# A minibinder against a 4Fe-4S cluster-binding domain-containing protein

Target, a 4Fe-4S cluster-binding domain-containing protein from Pseudomonadota (possibly one domain of it): MKCYNCDVVLNDVPGEISLAFAIAGCQLGCRGCFWQSLQAASVYELSDELFVEKLMHVRDFISCVLFYGGEWQLTELVSKLKIAHEQGLKTCLYTGRQFISDKICQHLDFIKTGAYREDLGGLTSPITNQRLTSLVTGEDLTHLFQHVLPISGRRAV

Starting binder, 81 residues: MSRRKELKKQFREALRKHHPVLTRRGRLDRDELREAVELAAEEVKDEFAGIGDEEDQEEFVDELEELIAEFLEAIDEAVLR

Co-folded model of the target and the binder:
């Protein structure tokens, strides 16, 4: 699966310190979507071997692995979600879809659903169409984005 | 002994309260990350305040600073291509 970058994020999965991977190849075409601005960006192949290598650098400091996209590559995504769980890490997917395959969901602890809509805003918008859900408890966690958060650099995802 | 493990746990918990955002192109904003680390470090120091003597306090601060350096270095290594 092609990847733009990875980084450590502190707020995209509330209560977790996450290693986040931005996956290329999204075809939703959302206006104002951050991933549309990355169309010309260089990418690299994120193999399971490279994924493990990056994970091991930060393993002691993180609690979660987050994917921005990648559900269109089910087998490769599921393989990495299983690796994260084997390492004792939680997993999260940000998708523009409302629903995804149960084959992916069974390996997720959290999911953000809903395409980015410029008129509704992202997860911090009080009128957002997006939802963050715990797949372990079934709880809607979206309200956790309505509290005091730094606004600077928040992605439209 | 698990003193370093406990310090690491305390630091991670404090960091979860102070969260920077990703920069454009997915790199961390180093100033925002540094600010979150500084706030987390202050919180951890407050939890150790008054525990032990002055030498114990200096040792805790030194261990915390080493942990922070390890954290930042680990992030730099993980984000390299």
């Amino acid at each position: 699966m092609k990847c733009y970058n990875c980084d450590v994020v502190l707020n995209d999965v509330p209560g977790e310190i996450s290693l986040a991977f931005a996956i290329a190849g999204c075809q939703l075409g959302c206006r104002g979507c951050f991933w549309q601005s990355l169309q010309a960006a260089s990418v690299y192949e994120l193999s399971d071997e490279l994924f493990v290598e990056k994970l091991m650098h930060v393993r002691d400091f993180i609690s979660c692995v987050l994917f921005y996209g990648g559900e269109w590559q089910l087998t490769e995504l599921v393989s990495k979600l299983k690796i994260a769980h084997e390492q004792g890490l939680k997993t999260c997917l940000y998708t523009g879809r409302q629903f995804i395959s149960d084959k992916i969901c069974q390996h997720l602890d959290f999911i953000k659903t809903g395409a980015y809509r410029e008129d509704l805003g992202g997860l911090t918008s009080p009128i957002t169409n997006q939802r963050l859900t715990s797949l372990v408890t079934g709880e809607d966690l979206t309200h956790l984005f309505q509290h005091v958060l730094p606004i600077s650099g928040r992605r439209a995802v | 002994m698990s003193r370093r493990k406990e310090l690491k746990k305390q630091f991670r918990e404090a960091l979860r309260k102070h969260h920077p955002v990703l920069t454009r192109r997915g790199r961390l904003d180093r100033d925002e990350l540094r600010e979150a680390v500084e706030l987390a470090a202050e919180e951890v120091k407050d939890e150790f305040a008054g525990i032990g003597d002055e030498e114990d306090q200096e040792e805790f601060v030194d261990e915390l600073e080493e942990l922070i350096a390890e954290f930042l270095e680990a992030i730099d290594e993980a984000v390299l291509r």

Binder helix 1 lies against target Leu10, Asn11, Gly15 and Ile17, and also reaches target Asp60 and Phe61. The loop after it meets target Asp7 and Val8, while helix 3 touches that same strand and target Lys54, His57 and Phe61.

All structures and binding effects here, however plausible, are computed predictions rather than measurements. Each mutant is compared with the template, the best design so far. Residues belong to the binder unless marked as the target's.

## The end of helix 1 and its loop

Changing arginine 25 to isoleucine and leucine 28 to proline is predicted to help binding. Arg25 only grazes the target, whereas Ile25 rests against target Asp12 and Phe145, the latter a natural partner for a nonpolar side chain. Pro28 gives up the leucine's packing against target Asp7 and Val8. The binder shifts, adding hydrogen bonds from His19 to the target Leu10 backbone and from the Arg24 backbone to target Asn11. Either mutation could be responsible, and both enter the template.

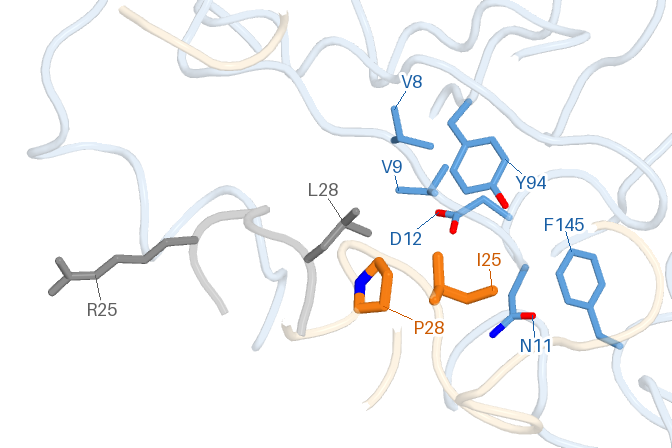
Arginine 25 to isoleucine and leucine 28 to proline near target Val8, Asp12 and Phe145, with the old binder laid onto the new pose, old side chains gray, new ones orange and target residues blue. In every panel, a dashed line is a polar contact in that particular model; some don't hold up in repeat predictions, and the text doesn't count them.

The computed effect of arginine 24 to tyrosine on binding is detrimental. Tyr24 keeps the backbone hydrogen bond to target Asn11 and adds packing against target Ile151 and Arg154. However, His19 loses its bond to target Leu10 and its packing against target Asn11, which may outweigh the ring's new contacts. Arg24 stays.

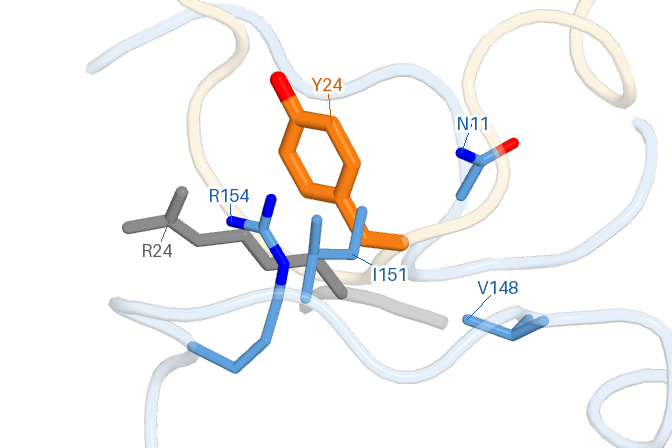
Arginine 24 to tyrosine, with target Asn11, Ile151 and Arg154.

There is reason to expect that histidine 19 to serine, with leucine 80 to alanine, makes binding stronger. The small Ser19 preserves the histidine's hydrogen bonds to target Leu10 and Asn11, and both its backbone and Thr23 gain bonds to that asparagine. Ala80 bonds to target Lys54 through its backbone, just as leucine does. The richer polar network is a plausible cause, though the mutations are not separated. Both are kept.

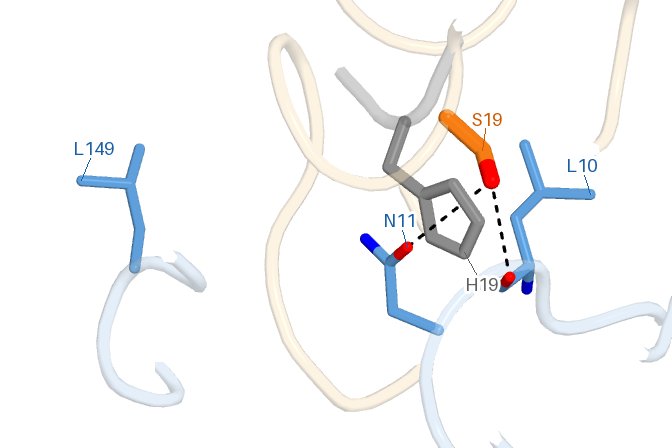
Histidine 19 to serine, with target Leu10, Asn11 and Leu149.

As a result of proline 20 to glutamine and glycine 26 to lysine, predicted affinity is lost. Neither new residue holds a stable contact. Pro20 has little contact to lose, but the Gly26 backbone bond to target Asp12 disappears, as do bonds from Ser19 and Thr23 to target Asn11. Proline and glycine may set the local backbone shape, and the template retains both.

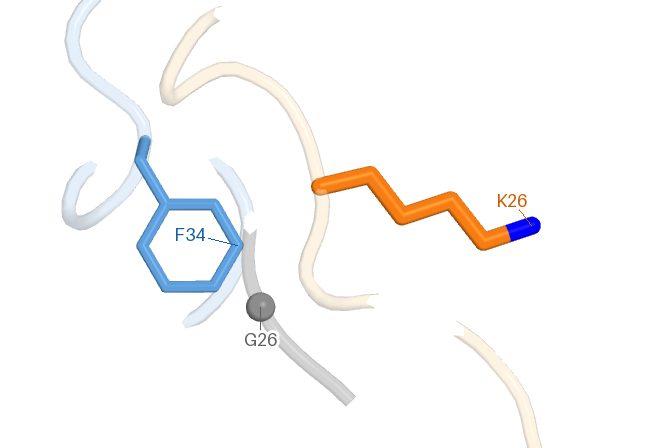
Glycine 26 to lysine near target Phe34, with the old binder laid onto the new pose.

## The loop and the flanking helices

With isoleucine 25 to proline and alanine 74 to glutamate, binding is expected to get weaker. Pro25 still meets target Phe145, among other neighbors. Glu74 hydrogen-bonds to target His57 but abandons the alanine's contacts with target Val58 and Phe61, a nonpolar patch that probably suits a carboxylate poorly. Neither mutation is kept.

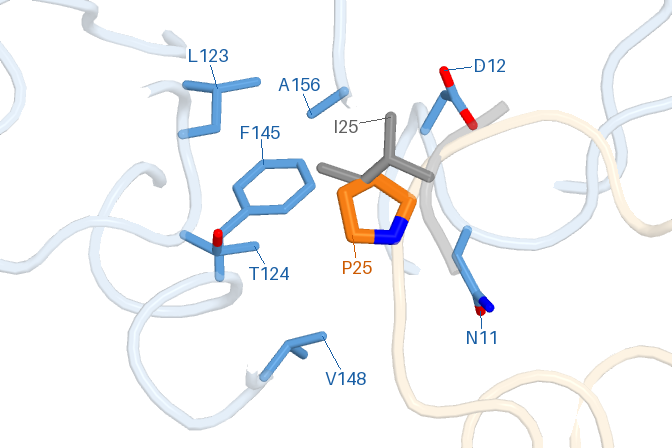
Isoleucine 25 to proline, with target Asp12, Thr124, Phe145 and Val148.

Changing leucine 15 to proline and phenylalanine 71 to glutamate is predicted to hurt binding severely. In the template, Leu15 covers target Ile17 and Phe71 meets target Phe61. The mutant cannot be placed reliably, so its contacts are unknown. Proline may disrupt helix 1, and glutamate would put a charge against an aromatic ring. The template stands.

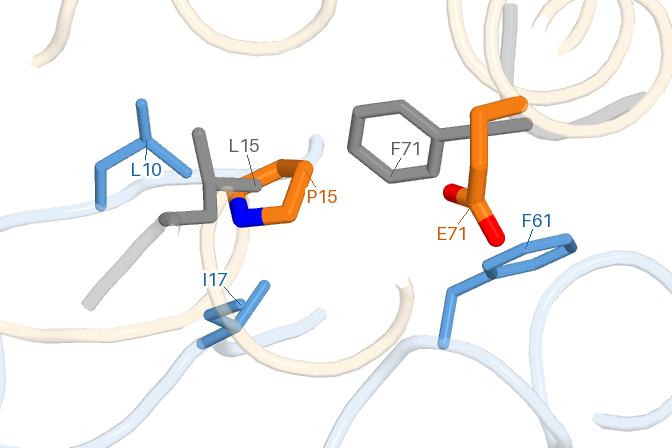
Leucine 15 to proline and phenylalanine 71 to glutamate, laid onto the earlier pose beside target Leu10, Ile17 and Phe61.

The modelled effect of arginine 24 to lysine with glutamate 77 to leucine is neutral. Lys24 exchanges packing against target Leu149, Pro150 and Ser152 for a backbone bond to target Asn11, while Thr23 loses its bonds there. Leu77 stays against target His57 without the glutamate's hydrogen bond. These contacts appear replaceable, but the mutant is not adopted.

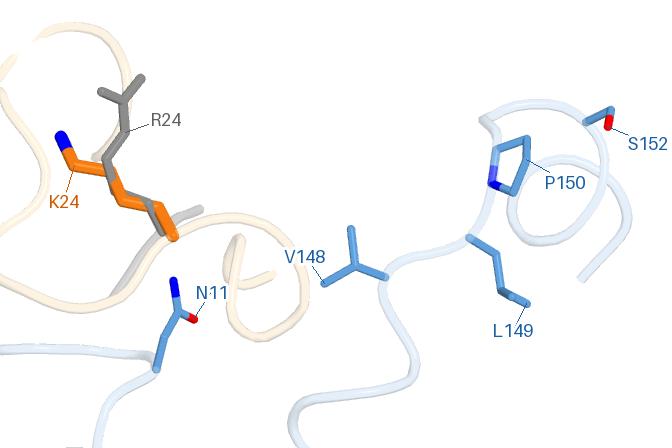
Arginine 24 to lysine, with target Asn11, Leu149, Pro150 and Ser152.

## The face of helix 1

Leucine 15 to lysine can be expected to make binding weaker. Lys15 still touches target Ile17 and adds hydrogen bonds to target Leu10 and Asn11. Yet its neighbors lose packing: Arg12 against target Phe61, Arg16 against target Ile17, and Ser19 against target Leu10. The new bonds probably do not repay the cost of drawing a charge out of water into a nonpolar spot. Leu15 stays.

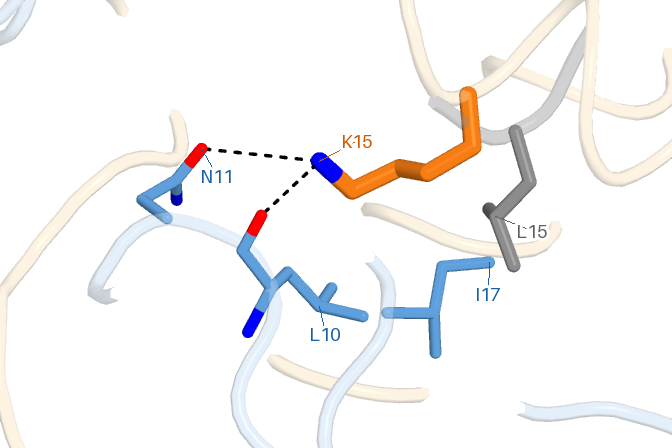
Leucine 15 to lysine, with target Leu10, Asn11 and Ile17.

With leucine 15 to phenylalanine, arginine 16 to asparagine and arginine 81 to isoleucine, computed affinity is lost. Phe15 reaches target Leu10 as well as Ile17, and Asn16 bonds to the target Gly15 backbone but leaves target Glu16. Ile81 keeps contact with target Tyr44 while losing the hydrogen bond to target Ser42. Ser19 and Thr23 also lose bonds around target Leu10 and Asn11. The cause cannot be singled out, and all three are dropped.

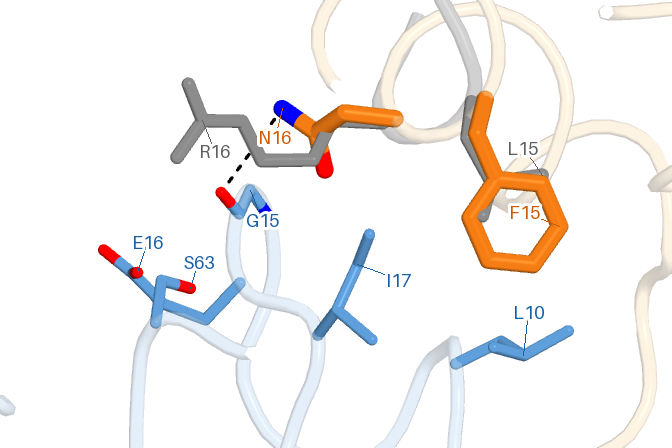
Arginine 16 to asparagine and leucine 15 to phenylalanine, with target Leu10, Gly15, Glu16 and Ile17.

## Around target Asp7

For arginine 12 to glutamate with arginine 27 to leucine, the expected effect is that binding gets neither stronger nor weaker. Glu12 leaves target Asp60 and Phe61 for target Ile17, and Lys8 takes over the vacated contacts while losing its salt bridge. Leu27 trades the salt bridge with target Asp7 for added packing against target Phe34 and Tyr68. Gains and losses seem to cancel, and the template is unchanged.

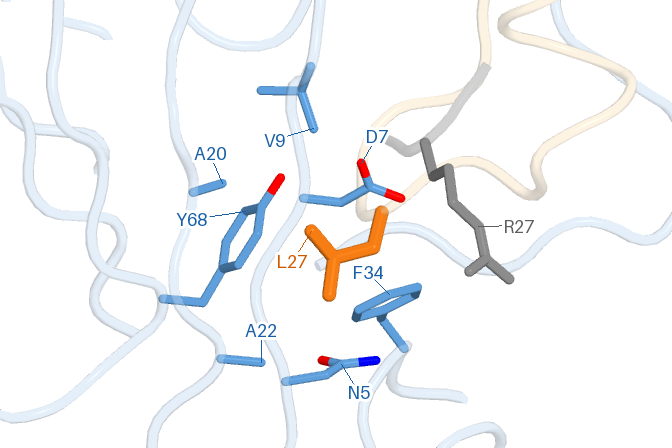
Arginine 27 to leucine, with target Asp7, Phe34 and Tyr68.

The valine 79 to lysine change is predicted to help binding. Valine touches target Cys6, whereas the longer lysine lies against target Asp7 and forms a salt bridge with it. As this is the only mutation, the gain belongs to it, most likely through the charge pairing. Lys79 joins the template.

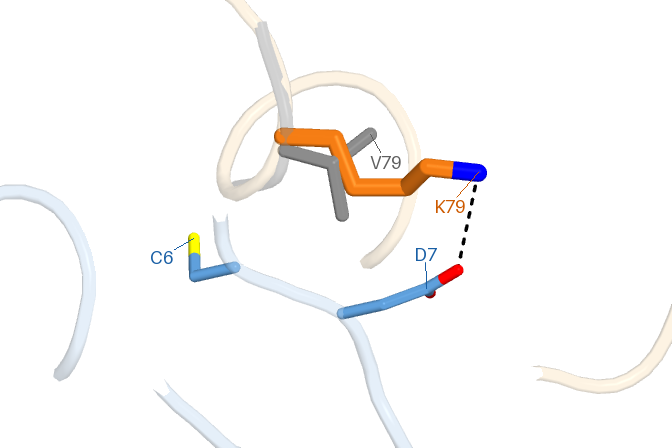
Valine 79 to lysine, with target Cys6 and Asp7.

The predicted effect of arginine 24 to threonine, proline 28 to isoleucine and glutamate 77 to threonine is detrimental. Thr24 removes a positive charge near target Arg154 but loses the backbone bond to target Asn11. Ile28 gains packing against target Leu10, and Thr77 touches target His57 without a hydrogen bond. The binder shifts and Arg27 loses its salt bridge to target Asp7, perhaps part of the cost. None is kept.

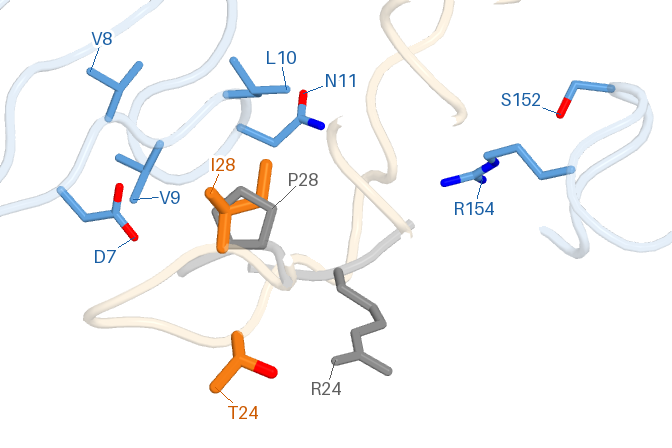
Proline 28 to isoleucine and arginine 24 to threonine, with target Asp7, Leu10, Asn11 and Arg154.

## Along the target from Leu10 to Ile17

There is reason to expect that arginine 16 to tryptophan with alanine 74 to methionine makes binding much weaker. Trp16 stays by target Gly15 but trades target Ile17 for Pro14, and Met74 adds target Val8 to the alanine's contacts. Meanwhile Ser19 releases target Leu10, and Ala78 loses its backbone bond to target Lys54. The added bulk may hold the helices away from these partners. The template stands.

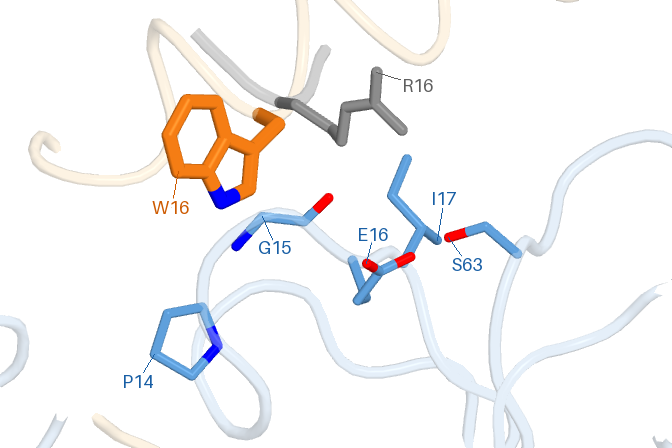
Arginine 16 to tryptophan, with target Pro14, Gly15 and Ile17.

As a result of lysine 8 to threonine, arginine 12 to glutamate and isoleucine 25 to glutamate, much predicted affinity is lost. Positions 8 and 12 both let go of target Asp60, Glu25 leaves target Phe145, and Gly26 loses its bond to target Asp12. Glu12 is tolerated in the earlier mutant, where Lys8 can stand in, so the damage may come from removing that backup, from charging position 25, or both. All three are dropped.

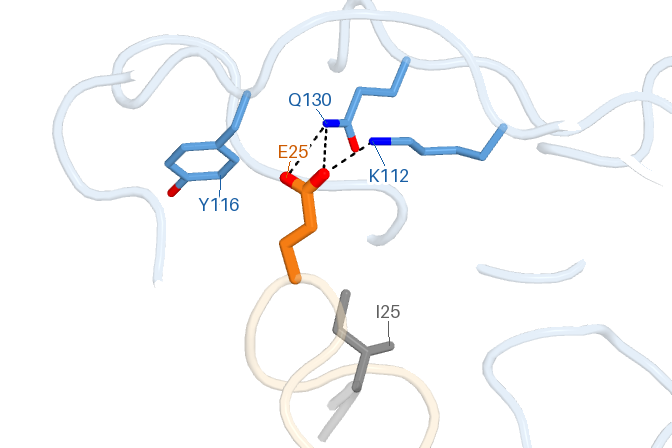
Isoleucine 25 to glutamate near target Lys112, Tyr116 and Gln130, with the old binder laid onto the new pose.

With leucine 15 to methionine, alanine 36 to phenylalanine and alanine 69 to glutamate, binding is expected to get stronger. Met15 maintains contact with target Ile17. On helix 2, Ala36 hardly reaches target Leu10, whereas Phe36 spans target Leu10 and Ile17. Position 69 makes no lasting contact either way. Elsewhere, Phe11 meets target Phe61 and Arg16 forms a salt bridge with target Glu16. Fuller burial of nonpolar surface is a reasonable explanation, though no mutation is isolated. All three enter the template.

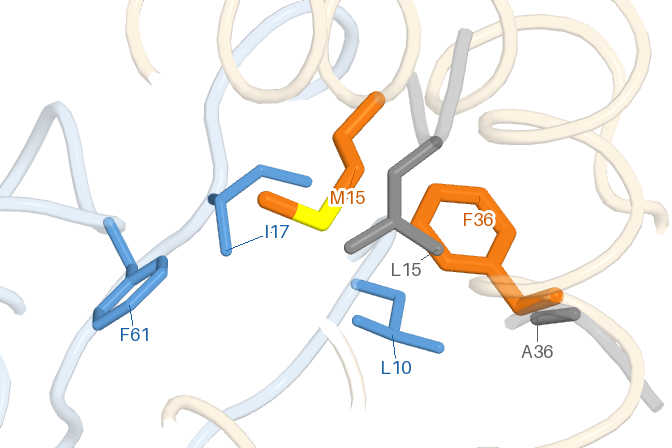
Leucine 15 to methionine and alanine 36 to phenylalanine, with target Leu10, Ile17 and Phe61.

## The loop and the outer surface

Changing arginine 24 to lysine, proline 28 to tyrosine and glutamate 42 to aspartate is neutral for modelled binding. Lys24 turns a glancing contact with target Asn11 into a backbone bond, Tyr28 lies against target Leu10 as proline does, and position 42 stays off the interface. Ile25 loses target Leu123, possibly offsetting any gain. The template is unchanged.

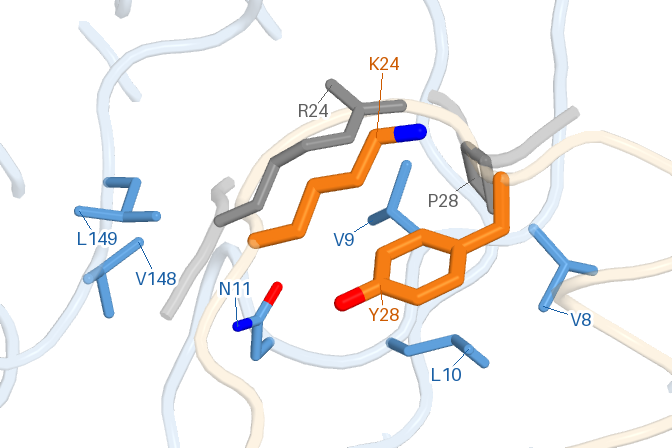
Proline 28 to tyrosine and arginine 24 to lysine, with target Val8, Val9, Leu10 and Asn11.

The computed effect of valine 21 to threonine, isoleucine 25 to tyrosine and glycine 26 to asparagine is strongly detrimental. Position 21 has little contact before or after. Asn26 hydrogen-bonds to target Leu10, Asn11, Asp12 and Ser152, but Tyr25 vacates the isoleucine's site by target Leu123 and Phe145. Arg12 also loses its bond to target Asp60. The new polar contacts apparently cannot make up for these losses, and the mutant is dropped.

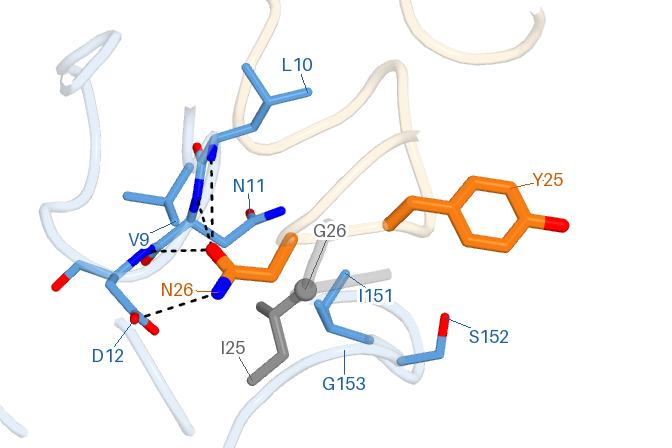
Glycine 26 to asparagine and isoleucine 25 to tyrosine near target Leu10, Asn11, Asp12 and Ser152, with the old binder laid onto the new pose.

With methionine 1 to glutamine and alanine 49 to glutamate, predicted affinity is neither gained nor lost. Both positions lie outside the helices and make no sustained contact with the target before or after, which fits the result. Neither mutation is kept.

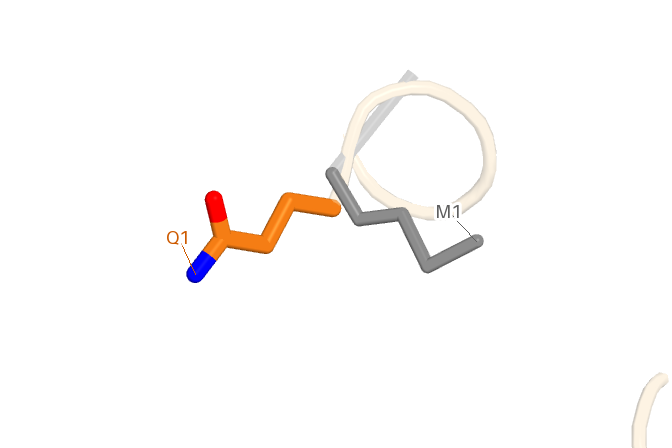
Methionine 1 to glutamine, with no target residue close enough to be drawn.

## The whole interface

The best design is predicted to bind far better than the start. It carries Met15, Ser19, Ile25, Pro28, Phe36, Glu69, Lys79 and Ala80, and its interface is modelled with confidence.

Final binder: MSRRKELKKQFREAMRKHSPVLTRIGRPDRDELREFVELAAEEVKDEFAGIGDEEDQEEFVDELEELIEEFLEAIDEAKAR

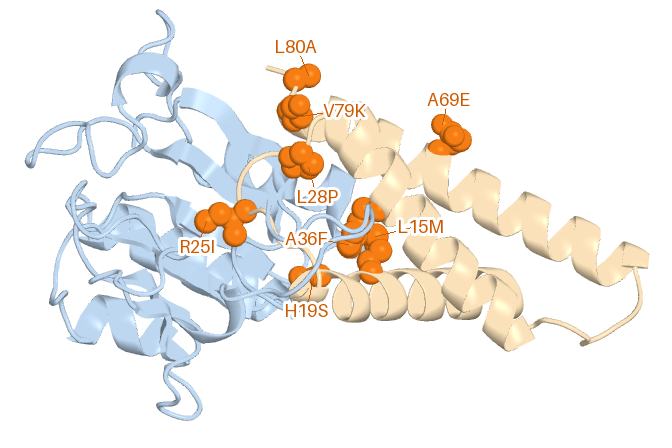
The final complex, with the target pale blue, the binder pale orange and side chains that differ from the start as orange spheres.

The predictions favor nonpolar cover for the target's nonpolar patches: Met15, Leu33 and Phe36 around target Leu10 and Ile17, Phe11 and Phe71 against target Phe61, a small Ala74 by target Val58, and Ile25 against target Phe145. Around these, they favor positive side chains facing target acids: Lys79 at target Asp7, Lys8 and Arg12 at target Asp60, and Arg16 at target Glu16. A small polar Ser19 and the Gly26 backbone supply hydrogen bonds to the target loop from Leu10 to Gly15. Among the gains, only Lys79 is tested alone, so the other preferences are inferred from combined mutations and contacts.

The predictions disfavor lysine at position 15 and tyrosine at 24. They also disfavor combinations that put proline at 15, glutamate at 25, 71 or 74, or extra bulk at 16 and 74, and every mutant that replaces Ile25 or Gly26 fares worse. New hydrogen bonds or packing seem to be worth little when they displace the contacts already holding the binder in place.